User: What chemical problem does a binder face on this ribbon-helix-helix CopG domain-containing protein from Paracoccaceae?

Target: MQKGSIFLMKKFSVALPDELYDAVTERAALEGINISDVVRDTLAREFAFKPHRTIGEVAMEAIRAGATNQQTLAHVHKLFPDSNASAASIAWYRMTLRKEGEAVPTDREAKVAAKWP

Starting minibinder: SEDEDEDLRSLARKILDKYLYPEMAHEFKDRESFQAAIAEIIENASDEDLEEFAEEIAEEFDFEE

Structure prediction before any mutation:
């Protein structure tokens, strides 16, 4: 198993009683997150797991801090040298943040502002 | 009044589906889930964001064939 390849999360299926499924679904809707996020967070709390930062989380943090796509990609590869992330992946994360209404710059704006060290 | 916006969105969706899905397949349950996610984002993205994204993809994948 390659160290640092965190795009590969393990998946499994589990059957839930209807009442539990509804409770998880209600929590997800209230918090504005996916059902899987509710389950993952709940399991993390039960097992006292402190998740590693994912490639997506690192990328989005850099984008919010004003990094260009290329700066973000270099940052991701430095932290996750075995990552298969690409500039396309970074552009996807940027577009996702902007679609959700976050005030992150476009790549062009980031190049002009030059805020990322 | 938004035919040009629809053309950009169609192009962006095709690029994402063809070129990016192989890199991101592990983050989605299946291809249909990926396609739904990209459709939502593409539908709501501004023209500026779509143009910038298309430029990045073109540089990365050379989709002119």
């Amino acid at each position: 198993m390659q160290k640092g390849s965190i795009f590969l999360m393990k998946k499994f299926s589990v059957a839930l009683p209807d009442e539990l499924y509804d409770a998880v679904t209600e929590r997800a809707a209230l918090e504005g997150i996916n059902i899987s996020d509710v389950v993952r967070d709940t399991l993390a709390r039960e097992f006292a797991f402190k998740p590693h930062r994912t490639i997506g989380e690192v990328a989005m943090e850099a984008i919010r801090a004003g990094a260009t796509n290329q700066q973000t990609l270099a940052h991701v590869h430095k932290l996750f040298p075995d990552s298969n992330a690409s500039a396309a992946s970074i552009a996807w994360y940027r577009m996702t943040l902007r679609k959700e209404g976050e005030a992150v710059p476009t790549d062009r704006e980031a190049k002009v502002a030059a805020k990322w060290p | 009044s938004e035919d040009e916006d629809e053309d950009l969105r169609s192009l962006a969706r095709k690029i994402l589906d063809k070129y990016l899905y192989p890199e991101m397949a592990h983050e989605f349950k299946d291809r249909e889930s990926f396609q739904a996610a990209i459709a939502e984002i593409i539908e709501n993205a501004s023209d500026e964001d779509l143009e910038e994204f298309a430029e990045e993809i073109a540089e990365e994948f050379d989709f002119e064939e």

Expert: It must cover a greasy helical patch while accommodating the charges around it. The target exposes A88, A91, W92 and M95, bordered by basic R98, K99 and R108 and acidic D107 and E109. The acidic binder meets this surface with three helices. All structures and outcomes here are computed, not measured.

User: Can I order F53M without worrying about losing binding?

Expert: No, binding is predicted to drop. F53, on the binder's third helix, rests against target A91 and M95. With methionine, the model cannot place the binder reliably. Losing the rigid ring may leave this version of the interface undersupported. The starting design stays.

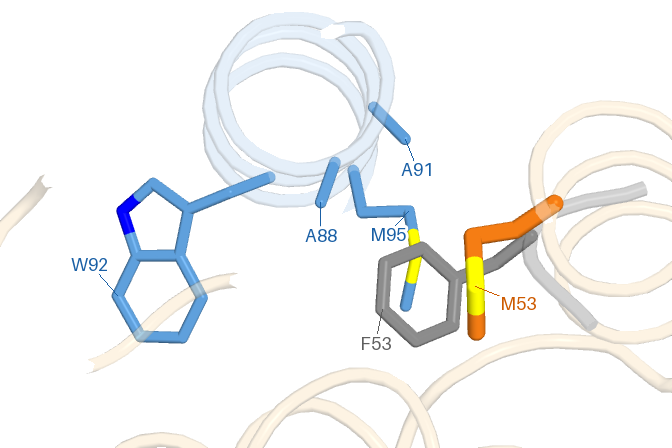
F53M near target A88, A91, W92 and M95, with the old side chain gray, the new one orange and target residues blue. The close-ups each come from a single predicted structure, whose polar contacts are dashed; the description keeps to bonds found in a majority of the models.

User: Which way does I41V shift predicted affinity?

Expert: Upward, making this candidate the best design so far. On helix 2, isoleucine touches target W92, M95 and T96. Valine keeps W92 and M95 and trades T96 for K99, while binder E48 leaves target T106. Having one carbon fewer may let the helix settle more comfortably.

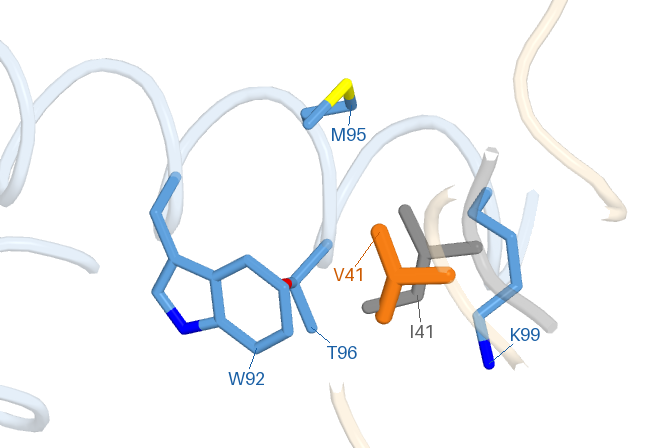
I41V with target W92, M95, T96 and K99.

User: Does L16E gain or lose affinity against the best design so far?

Expert: It is predicted to lose affinity, so leucine stays. L16, on helix 1, lies against target W92, and the glutamate candidate has no dependable docking arrangement. Burying a carboxylate beside that ring probably costs hydration without providing a partner charge.

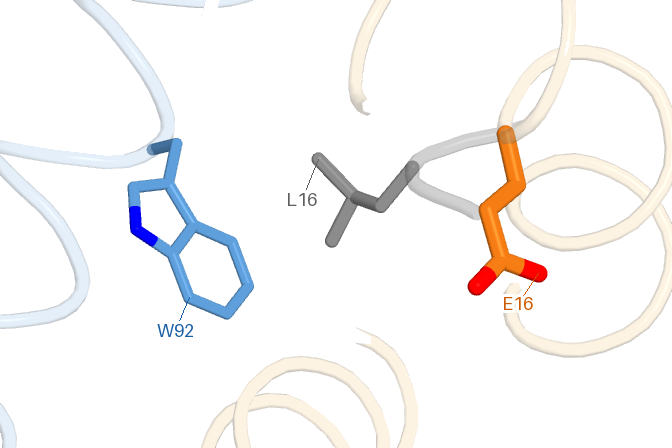
L16E beside target W92.

User: Can I order I38T+F53K+E55D+E60D and expect binding to hold?

Expert: No, predicted binding falls sharply, and the set is discarded. Beforehand, binder I38 touches target W92, F53 covers A91 and M95, E55 forms a salt bridge with R108, and E60 hydrogen-bonds to the A88 backbone. Afterward, no placement is trustworthy. Polar groups on the greasy patch and shorter acids could both hurt, but their effects cannot be separated.

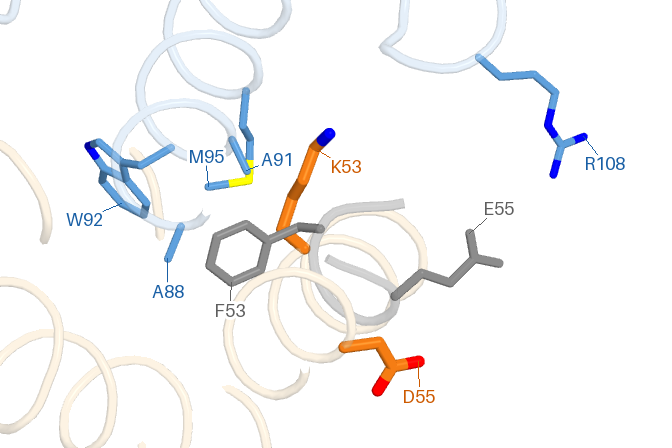
F53K and E55D with target A88, A91, W92, M95 and R108.

User: Predict the direction in which E23F+E27S shifts affinity.

Expert: Downward; affinity likely drops, so both helix 1 glutamates stay. E23 touches target A85 and hydrogen-bonds to S89, while E27 grazes T54 and Y93. The candidate's position is uncertain. Phenylalanine cannot replace that hydrogen bond, a plausible cause, though E27S may contribute.

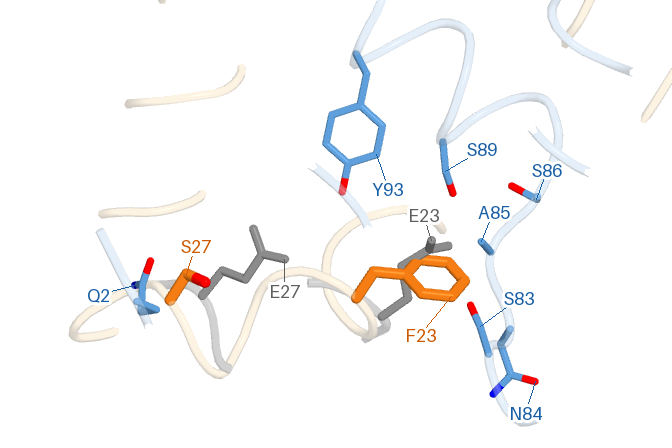
E23F+E27S laid onto the earlier design's pose, near target N84, A85, S86, S89 and Y93.

User: Explain whether L16I+I38V+F53M+E60N gains or loses affinity.

Expert: It gains predicted affinity and becomes the best design so far. Binder I16 and V38 both keep contact with target W92. M53 reaches A88 and W92 as well as the A91 and M95 that phenylalanine covered. N60 gives up the A88 backbone hydrogen bond and rests on S86.

Elsewhere, binder E23 gains target N84 and a bond to the S86 backbone, binder A37 meets W92, and binder E48 moves away from the like-charged target E109. Since F53M alone fared worse, flexible methionine may need these reshaped neighbors, but this candidate cannot assign credit.

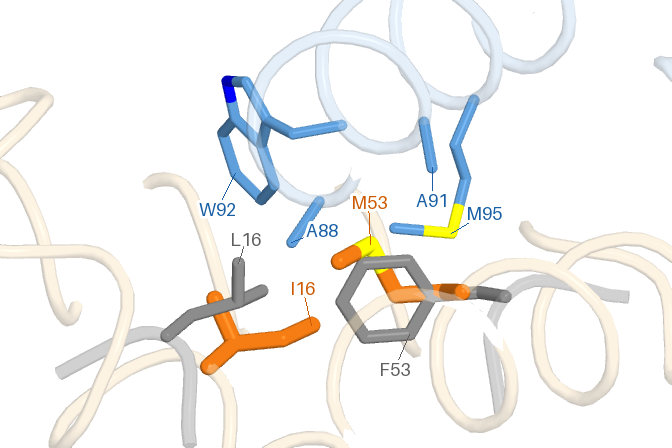
F53M and L16I with target A88, A91, W92 and M95.

User: Is I16V safe to order if I want to keep binding?

Expert: No, a large loss is predicted, so isoleucine stays. Valine still touches target W92, but binder M53 loses target A88. The missing carbon may loosen the surrounding hydrophobic cluster, although the contacts change little for so large a drop.

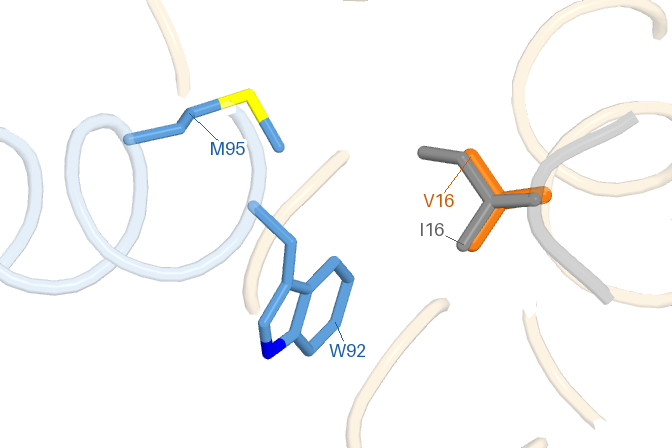
I16V near target W92 and M95.

User: Where does A58K send affinity?

Expert: Up, according to the prediction, and it joins the best design so far. Neither residue at this helix 3 position contacts the target consistently, and binder E23 loses target N84, so contacts do not explain the gain. Lysine might ease repulsion within this very acidic helix.

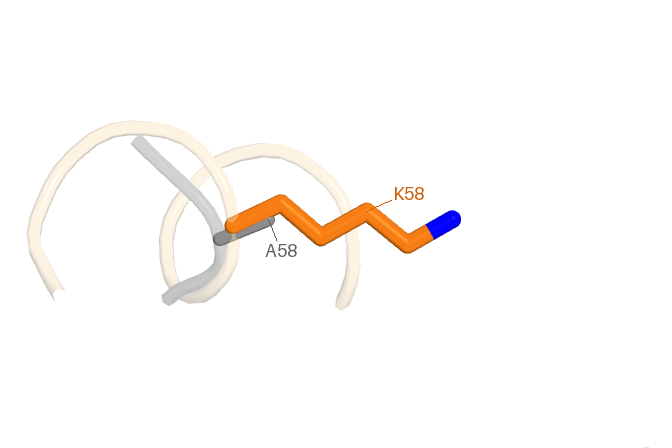
A58K, with no target residue close enough to draw.

User: Is affinity gained or lost with I57V?

Expert: Much of the predicted affinity is lost, so the edit is dropped. Both side chains only brush target A88. However, binder E23 loses its packing against target S86, binder A37 leaves W92, and binder A45 leaves M95. Such scattered losses suggest that bulk here on helix 3 supports the binder's overall shape.

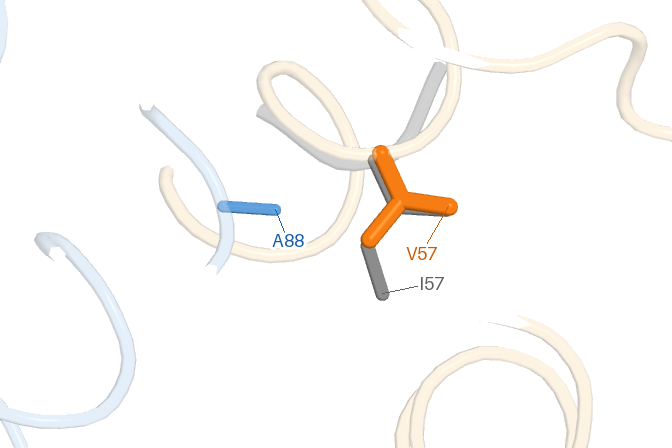
I57V beside target A88.

User: Can I order N44G without weakening binding?

Expert: Yes, binding should improve in the model, making this the best design so far. N44, at the end of helix 2, leans on target K99, which glycine scarcely reaches. Reduced contact does not explain the gain. Glycine may ease the turn into the following loop.

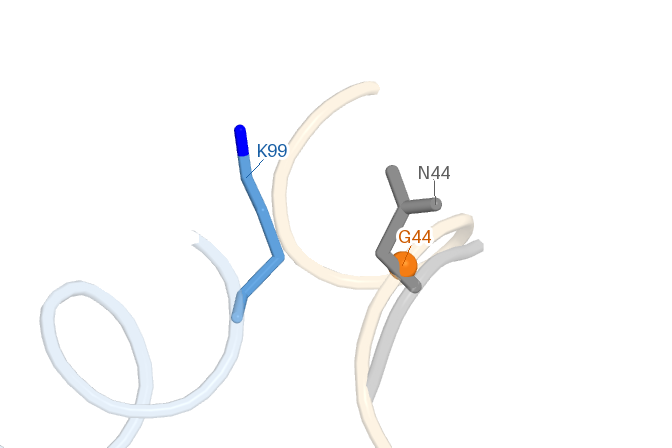
N44G beside target K99.

User: Predict how M24L+I57L moves affinity.

Expert: Upward; affinity likely rises, and both edits enter the best design so far. On helix 1, leucine keeps methionine's contacts with target W92 and Y93 but releases S89. L57 still just skims target A88. The binder's P22 backbone gains a hydrogen bond to target N84, V41 reaches T96, and I42 reaches M95, while D49 leaves M95. The pair may reseat the helices, with neither edit's share isolated.

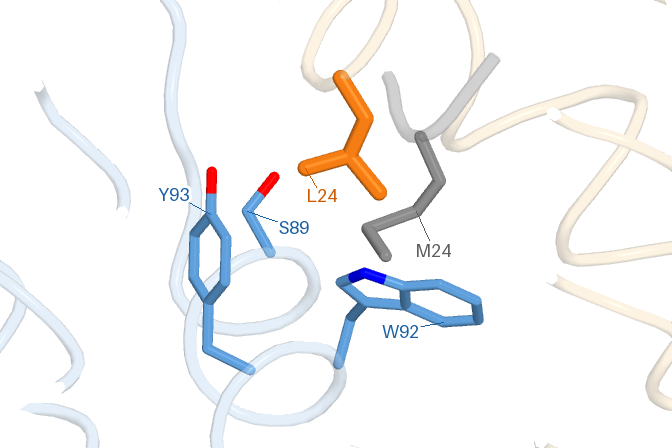
M24L with target S89, W92 and Y93.

User: Does D49S+E56Y gain or lose against the best design so far?

Expert: It loses predicted affinity and is set aside. On helix 3, S49 replaces a salt bridge to target R98 with a hydrogen bond. Y56 keeps touching target N69, A87 and A91, and swaps the N69 hydrogen bond for one to D107, removing a like-charge pairing. Binder N60 also leaves target S86. The lost interactions may outweigh that relief, and either edit could be responsible.

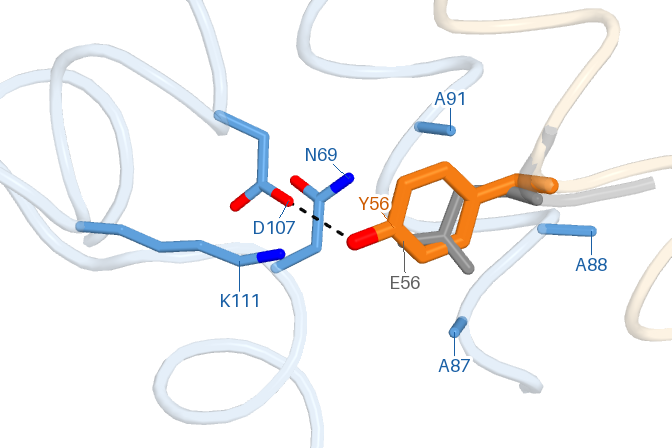
E56Y among target N69, A87, A88, A91, D107 and K111.

User: Can I order H26L+K29E+A37F+F61V without risking binding?

Expert: No, predicted binding drops steeply, and none is kept. Before the edits, binder H26 rests on target I55, loop residue K29 has no lasting partner, A37 grazes W92, and loop residue F61 covers A88. The candidate has no reliable bound arrangement. Crowding at 37 or lost coverage at 61 could matter, but the cause is unresolved.

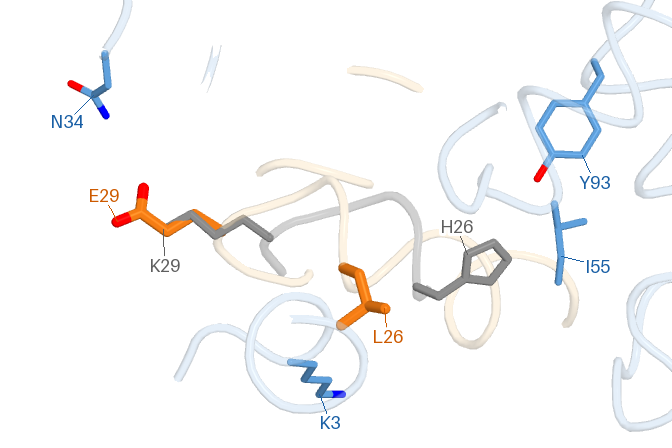
H26L and K29E with target K3, N34, I55 and Y93.

User: In which direction does I16L shift affinity?

Expert: Downward in the prediction, so I16 remains. Restoring leucine preserves contact with target W92, and binder A37 even gains contact with that ring, so the contacts do not account for the decline. With valine and glutamate also faring worse here, the position appears to need both a particular hydrophobic shape and enough bulk.

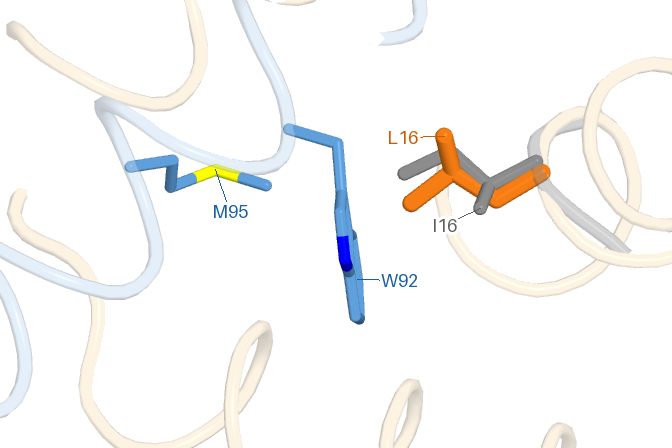
I16L near target W92 and M95.

User: Explain whether E56D gains or loses affinity.

Expert: It is expected to lose affinity, so glutamate stays. Aspartate retains the hydrogen bond to target N69 and contact with A91, but stops nestling against N69 and A87, and remains near acidic D107. Binder E48 also loses target T106, and M53 loses A88. Glutamate's extra methylene seems to supply useful packing along with reach.

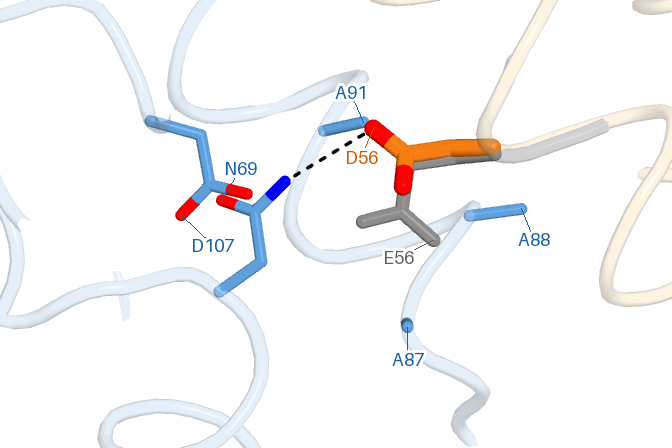
E56D among target N69, A87, A88, A91 and D107.

User: Can I order R9K+E32A without worrying about binding?

Expert: Yes, predicted binding holds about steady, though the edits are not adopted. These positions, on helices 1 and 2, make no persistent target contact before or after, which fits their apparent tolerance.

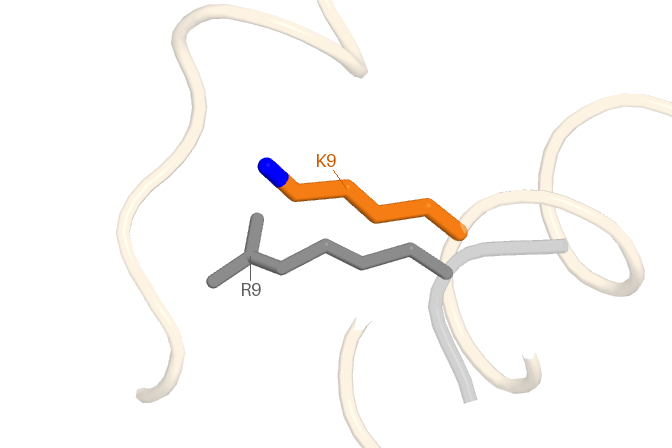
R9K, with no target residue close enough to draw.

User: Predict the direction for Y19F+A37K.

Expert: Neither direction; affinity is likely about unchanged, and the best design so far stands. Position 19, on helix 1, has no stable target contact either way. K37 lies along target W92, which alanine only grazed, and forms a salt bridge with target E100, while binder N60 loses target S86. An exposed salt bridge competes with water and may add little.

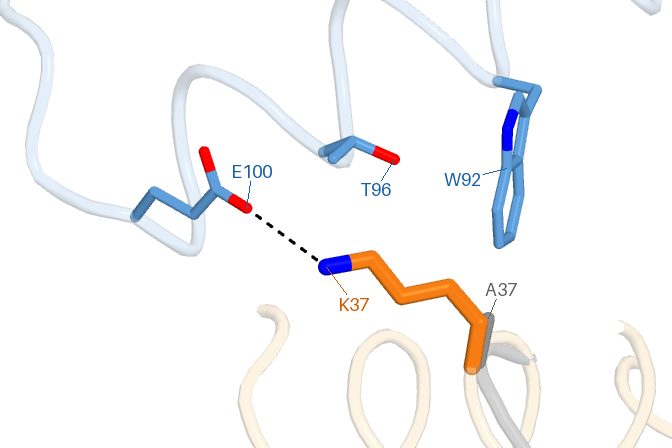
A37K with target W92, T96 and E100.

User: Which design comes out best overall?

Expert: The one carrying L16I+M24L+I38V+I41V+N44G+F53M+I57L+A58K+E60N. It is predicted to bind far better than the start, with a confidently modelled interface.

Its sequence: SEDEDEDLRSLARKIIDKYLYPELAHEFKDRESFQAAVAEVIEGASDEDLEEMAEELKENFDFEE

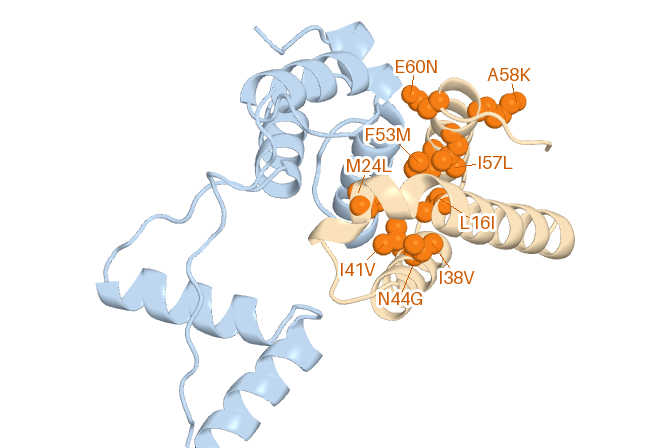
The final complex, with the target pale blue, the binder pale orange and side chains that differ from the start as orange spheres.

User: What does this target want from a binder?

Expert: The predictions favor closely fitted aliphatic side chains around target W92 and M95. Binder I16, L24, V38, V41 and M53 surround the tryptophan, while V41, I42, A45 and M53 cover the methionine. Binder L20, M53 and F61 cover target A88. Size matters by position: valine suits 41, isoleucine suits 16, and 57 does well with leucine or isoleucine. Methionine at 53 is favored only alongside other edits.

At the rim, the predictions favor keeping the acidic partners. Binder E23 bonds to target S86 and S89, E27 to Y93 and the G56 backbone, E52 to the D107 and R108 backbone, and E56 to N69. Binder E40 and D49 form salt bridges with target K99 and R98. Glycine at 44 and lysine at 58 are also favored, probably through indirect effects.

The predictions argue against putting charges into the hydrophobic patch, shrinking 16 or 57 to valine, or shortening E56. Replacing the rim's hydrogen-bonding acids also looks risky, though that evidence comes from paired edits.